Biochemist: The target is an acetyltransferase (GNAT) family protein from Actinomycetes: MTSIRRADRPGDLGWIVMAHGEVYHRQFGWDTTFESLVAQVVAAYASDHDPYTESAWIAETSTGERAGCVMLVAADEPGVAKLRVLLVTEAARGLGLGGKLVTECLSFAREAGYHRVDLWTVDECASARRIYQAEGFTLRSESPHPGFGHPVTGQTWSLGLSRD

The starting nanobody, numbered sequentially like the target, is: QVQLVETGGGLVQPGGSLRLSCTASGFIFWFYSMNWVRQAPGKGLEWLSGITSEEGTTYYVDSVKGRFTISRDNAKNTLYLQMNSLQPDDTAVYFCARSRRGSGPSLSALEYWGQGTQVTVSS

Here is the predicted structure of the unmutated complex.
């Protein structure tokens, strides 16, 4: 049985960086430039975030092992949030944990008053894209991206949060 | 610590052009909207232009539209302002400023400022 909590303990943010570096290297052969990007995302969150409108979450196993994460931060556009760093470890896949993390993140975004959530992903991330599609996100754009050791197609996805 | 350093100011004749640069350090540049603001002698602050983070959407006050172009190079942590068709009333100290994260470009959202660079338009 897994649980989802806020990422507010020592080691949580470091784990997010390390897990992204390791999991994406194993899955796609991505190099350390991806880990560097994630470190920058995490550092910006750690140094300056508003806890009423921004948060990060850790999913844990029943034995207390970290198994997944997601983050929500404000975008530049007022009333818009960005979903970042969604990950579920290989050992925890197939349990619907990615969907639960996104659901928790979107519930927080609605409570905080955002009217849209945007995210960036790549075409190779098929599992994440299926989760986003199931939650009602739609693909807004694609563009070539130099990637993290090889070129990829970058994608922006969006979800409107209006009540009706 | 957050630092913003403007360069490229100077003396130019009416109708001339200048390109200002602002080099940023001490923060993750591409996460923030960036702005140009000026202050003419004896006047208040005037917001001129802003550019959002990842999308790079640009905004301008009406008085500079078509003459000024804001841009950014996130790989170099540098913000630019290309100023064309300069006139004497463009004479001012020009400041680079960073928006508060989660806020778009506007005068009310500015947290950190450079020291400014002087632009003088005179015959």
């Amino acid at each position: 049985m897994t649980s989802i909590r806020r990422a507010d303990r020592p080691g949580d943010l470091g784990w997010i960086v390390m897990a992204h570096g390791e999991v994406y290297h194993r899955q796609f052969g991505w190099d350390t430039t991806f880990e560097s990007l994630v470190a920058q995302v995490v550092a910006a969150y750690a140094s300056d975030h508003d806890p009423y409108t921004e948060s990060a979450w850790i999913a844990e196993t029943s034995t207390g092992e970290r198994a997944g994460c997601v983050m929500l931060v404000a975008a530049d556009e007022p009333g818009v949030a960005k979903l970042r760093v969604l990950l579920v470890t290989e050992a925890a896949r197939g349990l619907g944990l990615g969907g639960k993390l996104v659901t928790e993140c979107l519930s927080f975004a609605r409570e905080a008053g955002y009217h849209r959530v945007d995210l960036w992903t790549v075409d190779e991330c098929a599992s994440a894209r299926r989760i986003y599609q199931a939650e009602g996100f739609t693909l807004r754009s694609e563009s070539p991206h130099p990637g993290f050791g090889h070129p990829v197609t970058g994608q922006t996805w969006s979800l409107g949060l209006s009540r009706d | 610590q957050v630092q913003l350093v403007e360069t490229g100011g100077g003396l130019v004749q009416p109708g001339g052009s200048l390109r200002l640069s602002c080099t940023a350090s001490g923060f993750i540049f591409w996460f923030y909207s960036m702005n140009w603001v000026r202050q003419a002698p004896g006047k208040g602050l005037e917001w001129l232009s802003g550019i959002t983070s990842e999308e790079g959407t640009t905004y301008y006050v009406d008085s500079v539209k078509g003459r000024f172009t804001i841009s950014r190079d996130n790989a170099k942590n540098t913000l630019y302002l290309q100023m064309n068709s300069l006139q004497p009333d463009d004479t001012a100290v020009y400041f680079c400023a960073r928006s508060r994260r989660g806020s778009g470009p506007s005068l009310s959202a500015l947290e950190y400022w450079g020291q400014g660079t002087q632009v003088t338009v005179s015959s």

Structural biologist: Every structure and effect on binding here comes from a model's predictions, not from measurement.

Biochemist: What happens with F31→D and S33→V in the binder's CDR1, plus S53→D in CDR2?

Structural biologist: Predicted affinity decreases. The model cannot reliably place either this mutant or the starting nanobody on the target, so contacts offer no explanation.

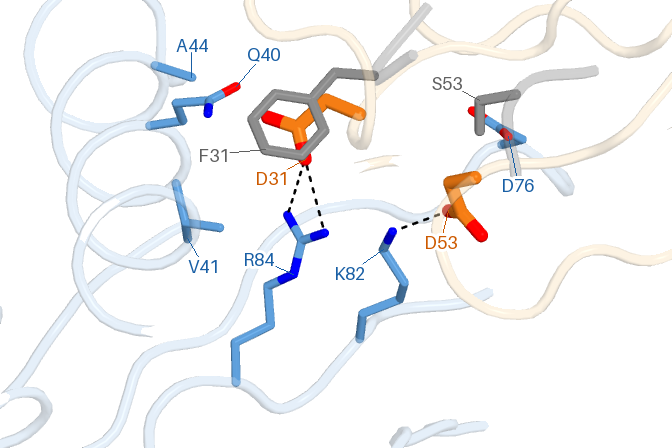
Binder substitutions F31→D and S53→D, old side chains gray and new ones orange, with target Q40, V41, A44, D76, K82 and R84 in blue. The close-ups each come from a single predicted structure, whose polar contacts are dashed; only those that persist from model to model count as bonds in the text.

Biochemist: And F31→D alone?

Structural biologist: Also a predicted loss, again without a dependable placement. Aspartate seems to suit this position less than a nonpolar ring does.

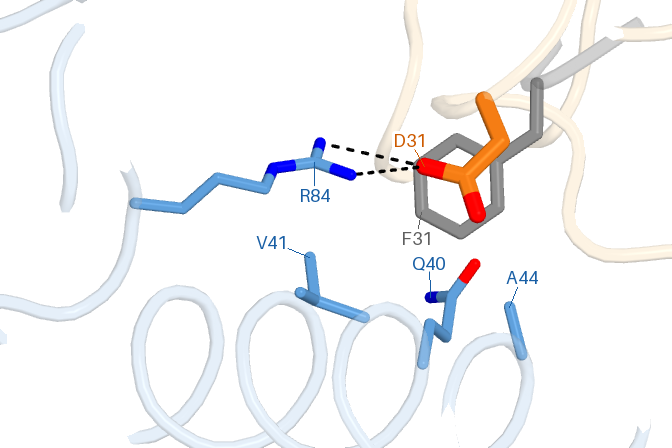
Binder F31→D with target Q40, V41, A44 and R84.

Biochemist: What about S33→A?

Structural biologist: That is a predicted gain, and this mutant becomes the parent sequence. The nanobody now takes a defined position, though its A33 only grazes target D76. So little contact hardly explains the gain; removing the hydroxyl may help the neighboring loops settle.

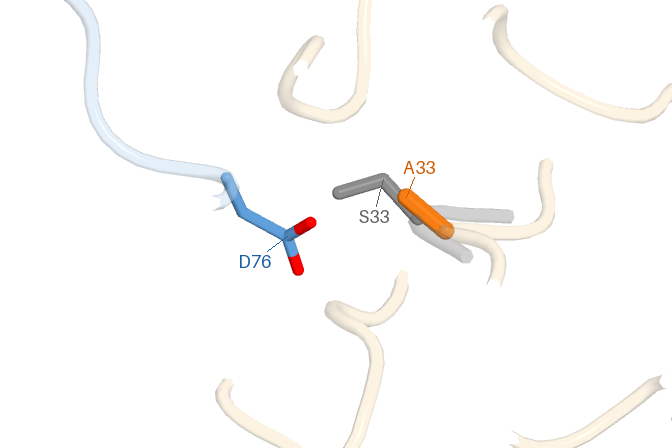
Binder S33→A with target D76.

Biochemist: How does S53→R fare?

Structural biologist: Predicted affinity decreases sharply. Binder S53 hydrogen-bonds to target D76 through both backbone and side chain, whereas the mutant has no reliable placement. Arginine complements aspartate in charge, but is probably too bulky here.

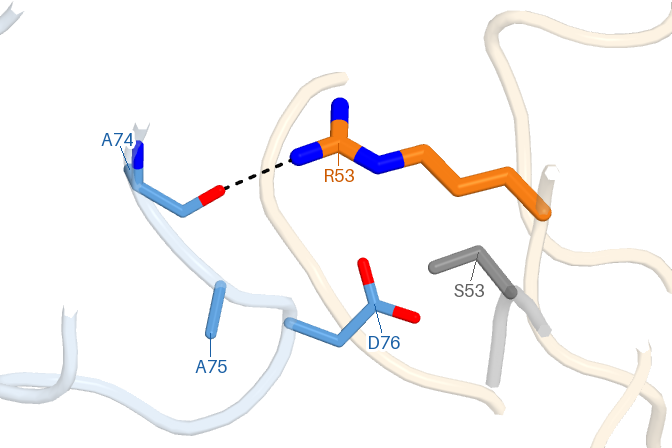
Binder S53→R with target A74, A75 and D76.

Biochemist: And R101→S, in CDR3?

Structural biologist: By the model, it is much less likely to bind. Binder R101 hydrogen-bonds to the target's D48 backbone, rests against its H49 and forms a salt bridge with its E54. With serine the docking becomes uncertain, plausibly for lack of reach and charge.

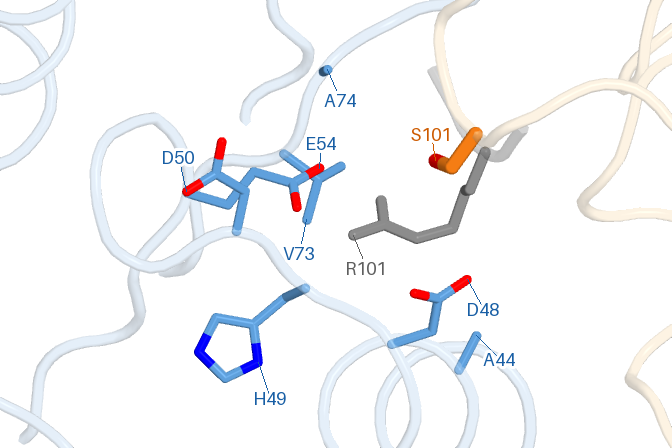
Binder R101→S, overlaid on the parent's pose, with target D48, H49 and E54.

Biochemist: What does I28→V do in CDR1?

Structural biologist: It brings a large predicted gain and joins the parent sequence. Binder I28 only brushes target Q40, while V28 sits against A44 on the target's helix. Elsewhere, binder R98 gains a salt bridge with target D48, although binder E111 comes near that same negative charge and G104 loses a backbone hydrogen bond to target D76. The smaller side chain may let the whole nanobody seat differently.

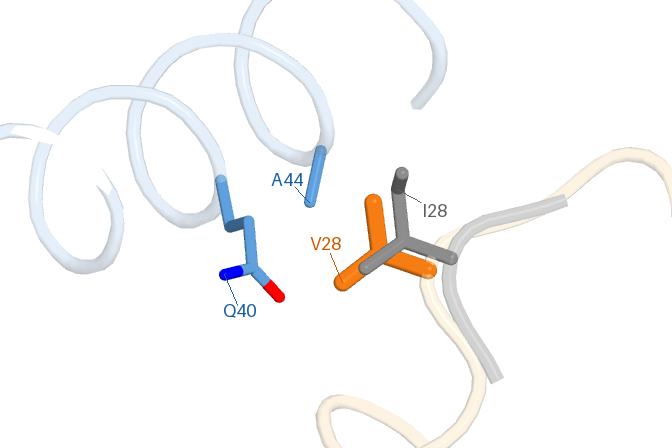
Binder I28→V with target Q40 and A44.

Biochemist: What about E54→W in the binder's CDR2?

Structural biologist: A large predicted loss. The glutamate forms salt bridges with K82 and R84 on a target strand, and the mutant finds no convincing position. Tryptophan cannot pair with those charges, and its bulk may also interfere.

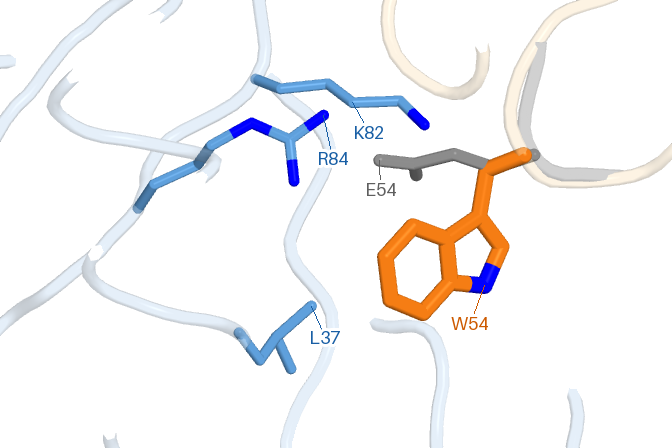
Binder E54→W, overlaid on the parent's pose, with target L37, K82 and R84.

Biochemist: Suppose W30→F, A33→S and S106→G come together?

Structural biologist: Predicted affinity decreases steeply. In the parent sequence, W30 lies across the target's helical L37, Q40 and V41 and hydrogen-bonds to Q40. Binder A33 skims target D76, and S106 in CDR3 has no consistent partner. The mutant cannot be placed with confidence. Phenylalanine lacks tryptophan's hydrogen-bond donor, and S33 undoes an earlier gain, but their shares cannot be separated.

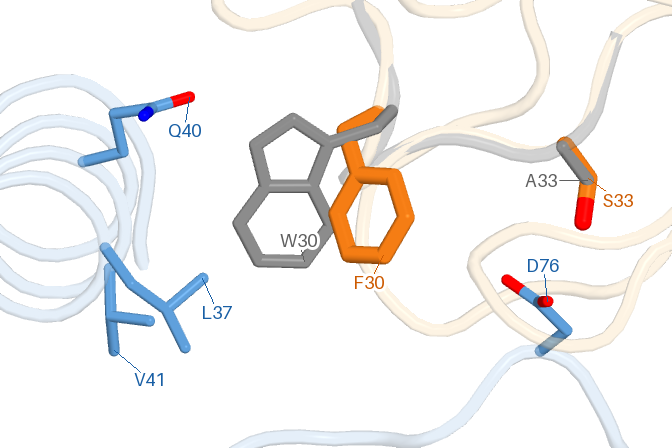
Binder W30→F and A33→S, overlaid on the parent's pose, with target L37, Q40, V41 and D76.

Biochemist: And V28→Y with G102→Y and S103→L?

Structural biologist: This mutant is far less likely to bind, by the model. Beforehand, binder V28 meets target A44, G102 shares a backbone hydrogen bond with target A75, and S103 lightly touches target D76 and P78. Afterward, no clear arrangement emerges. Three larger side chains may crowd the interface, though none is individually implicated.

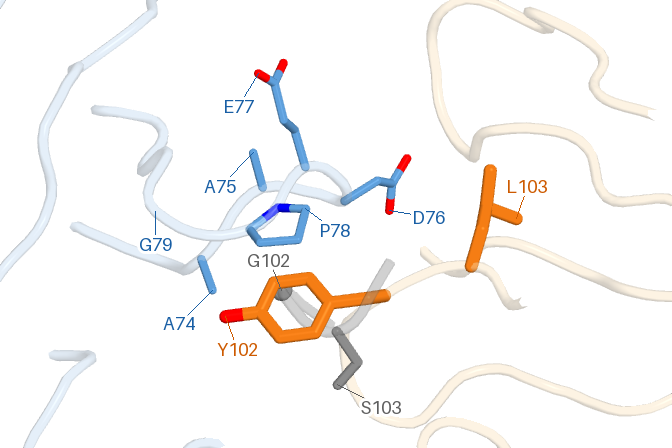
Binder G102→Y and S103→L, overlaid on the parent's pose, with target A75, D76, E77 and P78.

Biochemist: How about W30→Q, E54→D and G104→L?

Structural biologist: Together they give a large predicted loss. Binder Q30 keeps a hydrogen bond to target Q40 but loses tryptophan's packing. The shorter D54 loses both salt bridges and lies near the negative target D76, which binder T52 stops leaning on. There are new contacts: binder L104 meets target E77 and P78, the S103 and L104 backbones bond to target D76, and F31 reaches target Q40. Apparently these cannot make up for what is lost.

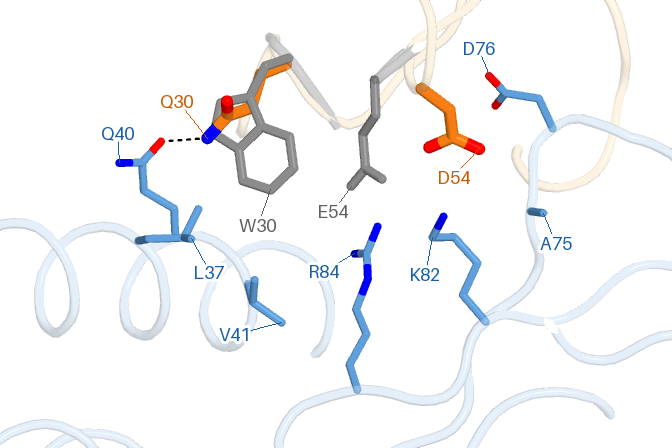
Binder E54→D and W30→Q with target L37, Q40, V41, D76, K82 and R84.

Biochemist: What does Y32→K do in CDR1?

Structural biologist: Predicted affinity decreases greatly. Tyrosine's hydrogen bond to target D48 becomes a salt bridge and binder F31 gains contact with target Q40, but binder W30 loses target V41. The ring may support CDR1's shape in a way that a flexible lysine cannot.

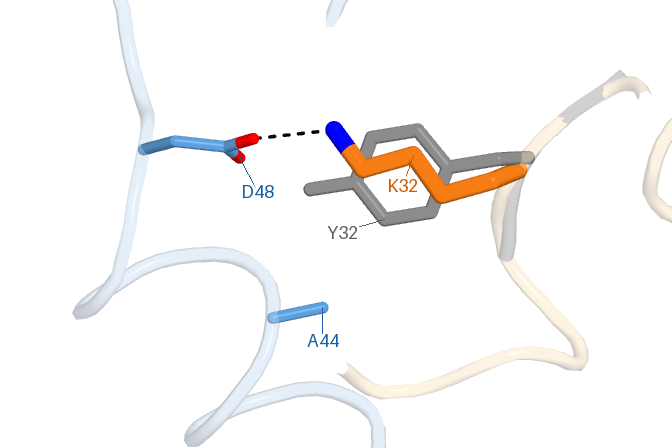
Binder Y32→K with target A44 and D48.

Biochemist: And R101→N?

Structural biologist: The predicted loss is large. In this parent sequence, R101 forms salt bridges with target D48 and E54 and bonds to the D48 backbone. Asparagine, like serine, leaves the placement unresolved, suggesting that a short, neutral side chain cannot serve this acidic patch.

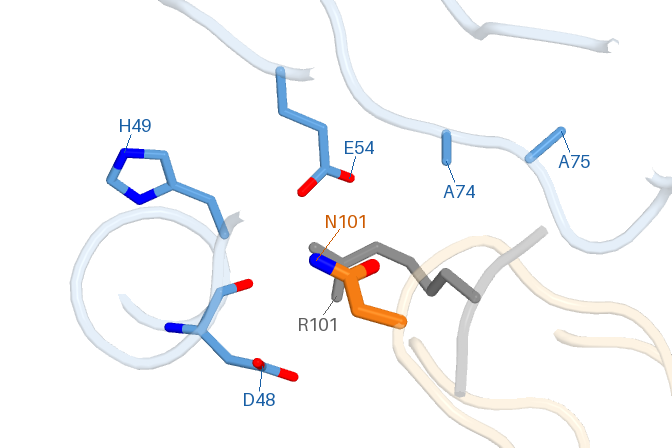
Binder R101→N, overlaid on the parent's pose, with target D48, H49 and E54.

Biochemist: What happens with S53→G?

Structural biologist: By the model, it is less likely to bind. Glycine keeps the backbone hydrogen bond to target D76 but loses the side-chain one. Binder R101 also loses its salt bridge to target D48, and binder E55 approaches the similarly charged target D118. With arginine disfavored too, this position seems to suit a small hydrogen-bond donor.

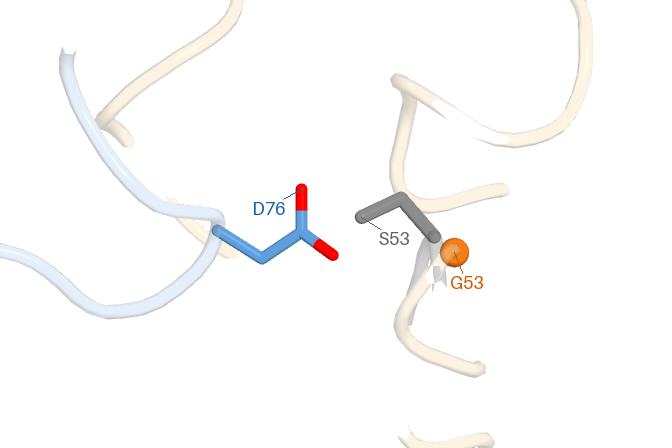
Binder S53→G with target D76.

Biochemist: How about F31→W, T52→A and A109→G?

Structural biologist: Predicted affinity increases, and all three substitutions enter the parent sequence. Binder W31 keeps phenylalanine's contacts with target V41 and A44 and extends to the strand residues V73 and R84. In CDR2, A52 touches target D76 more lightly than threonine does, while CDR3 position 109 has no consistent partner either way. Binder G104 regains its backbone bond to target D76. The larger ring is a plausible contributor, but no mutant isolates it.

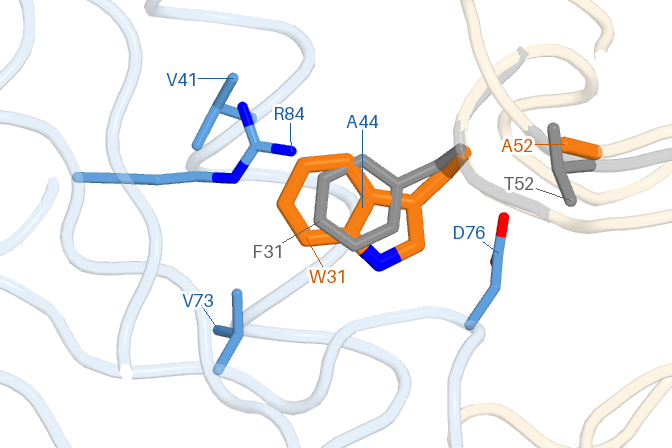
Binder F31→W and T52→A with target V41, A44, V73, D76 and R84.

Biochemist: And V28→I, W31→F and A52→T?

Structural biologist: A predicted loss, so the parent sequence stays. Binder I28 contacts target Q40 as well as A44, and T52 presses against target D76 again. However, F31 retains only target A44, giving up V41, V73 and R84. That fits a role for tryptophan's breadth, though isoleucine may also cost something, given the earlier comparison at position 28.

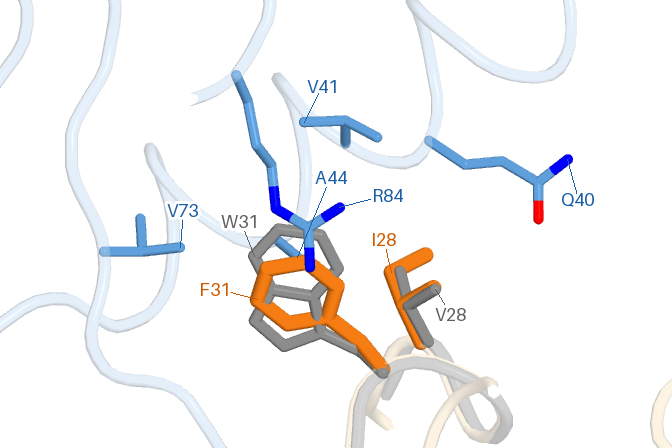
Binder W31→F and V28→I with target Q40, V41, A44, V73 and R84.

Biochemist: Which design is best overall?

Structural biologist: The one carrying I28→V, F31→W, S33→A, T52→A and A109→G, with a confidently modelled interface and a large predicted gain over the start: QVQLVETGGGLVQPGGSLRLSCTASGFVFWWYAMNWVRQAPGKGLEWLSGIASEEGTTYYVDSVKGRFTISRDNAKNTLYLQMNSLQPDDTAVYFCARSRRGSGPSLSGLEYWGQGTQVTVSS

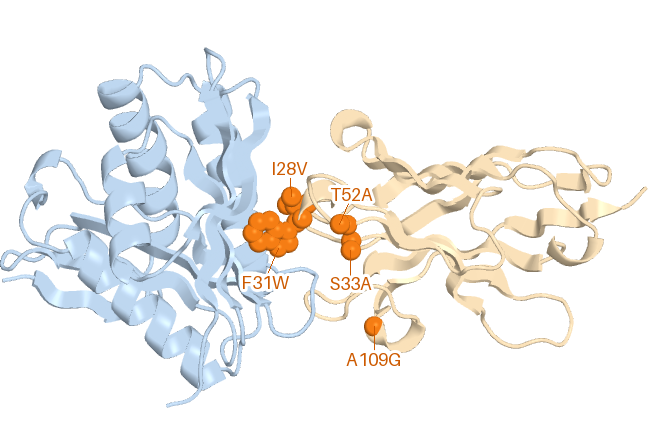
The whole final complex, target pale blue and binder pale orange, with side chains that differ from the start as orange spheres.

Biochemist: So what does this target want from a binder?

Structural biologist: The predictions favor a CDR1 that covers the target's helix from L37 to A44 with a compact V28 and broad aromatic rings at 30 and 31, followed by Y32 bonding to target D48 and alanine at 33. They favor matched charges: binder E54 against target K82 and R84, and binder R98 and R101 against target D48 and E54. The target loop at A75 and D76 takes hydrogen bonds from the binder's small S53 and the backbones of G102 and G104.

They disfavor aspartate at binder position 31, lysine at 32, arginine or glycine at 53, tryptophan at 54 and short neutral residues at 101. Bulk at 28, 102 and 103 is suspect, though only as a group. Even a new salt bridge can accompany a predicted loss, so weigh each added contact against those it disturbs.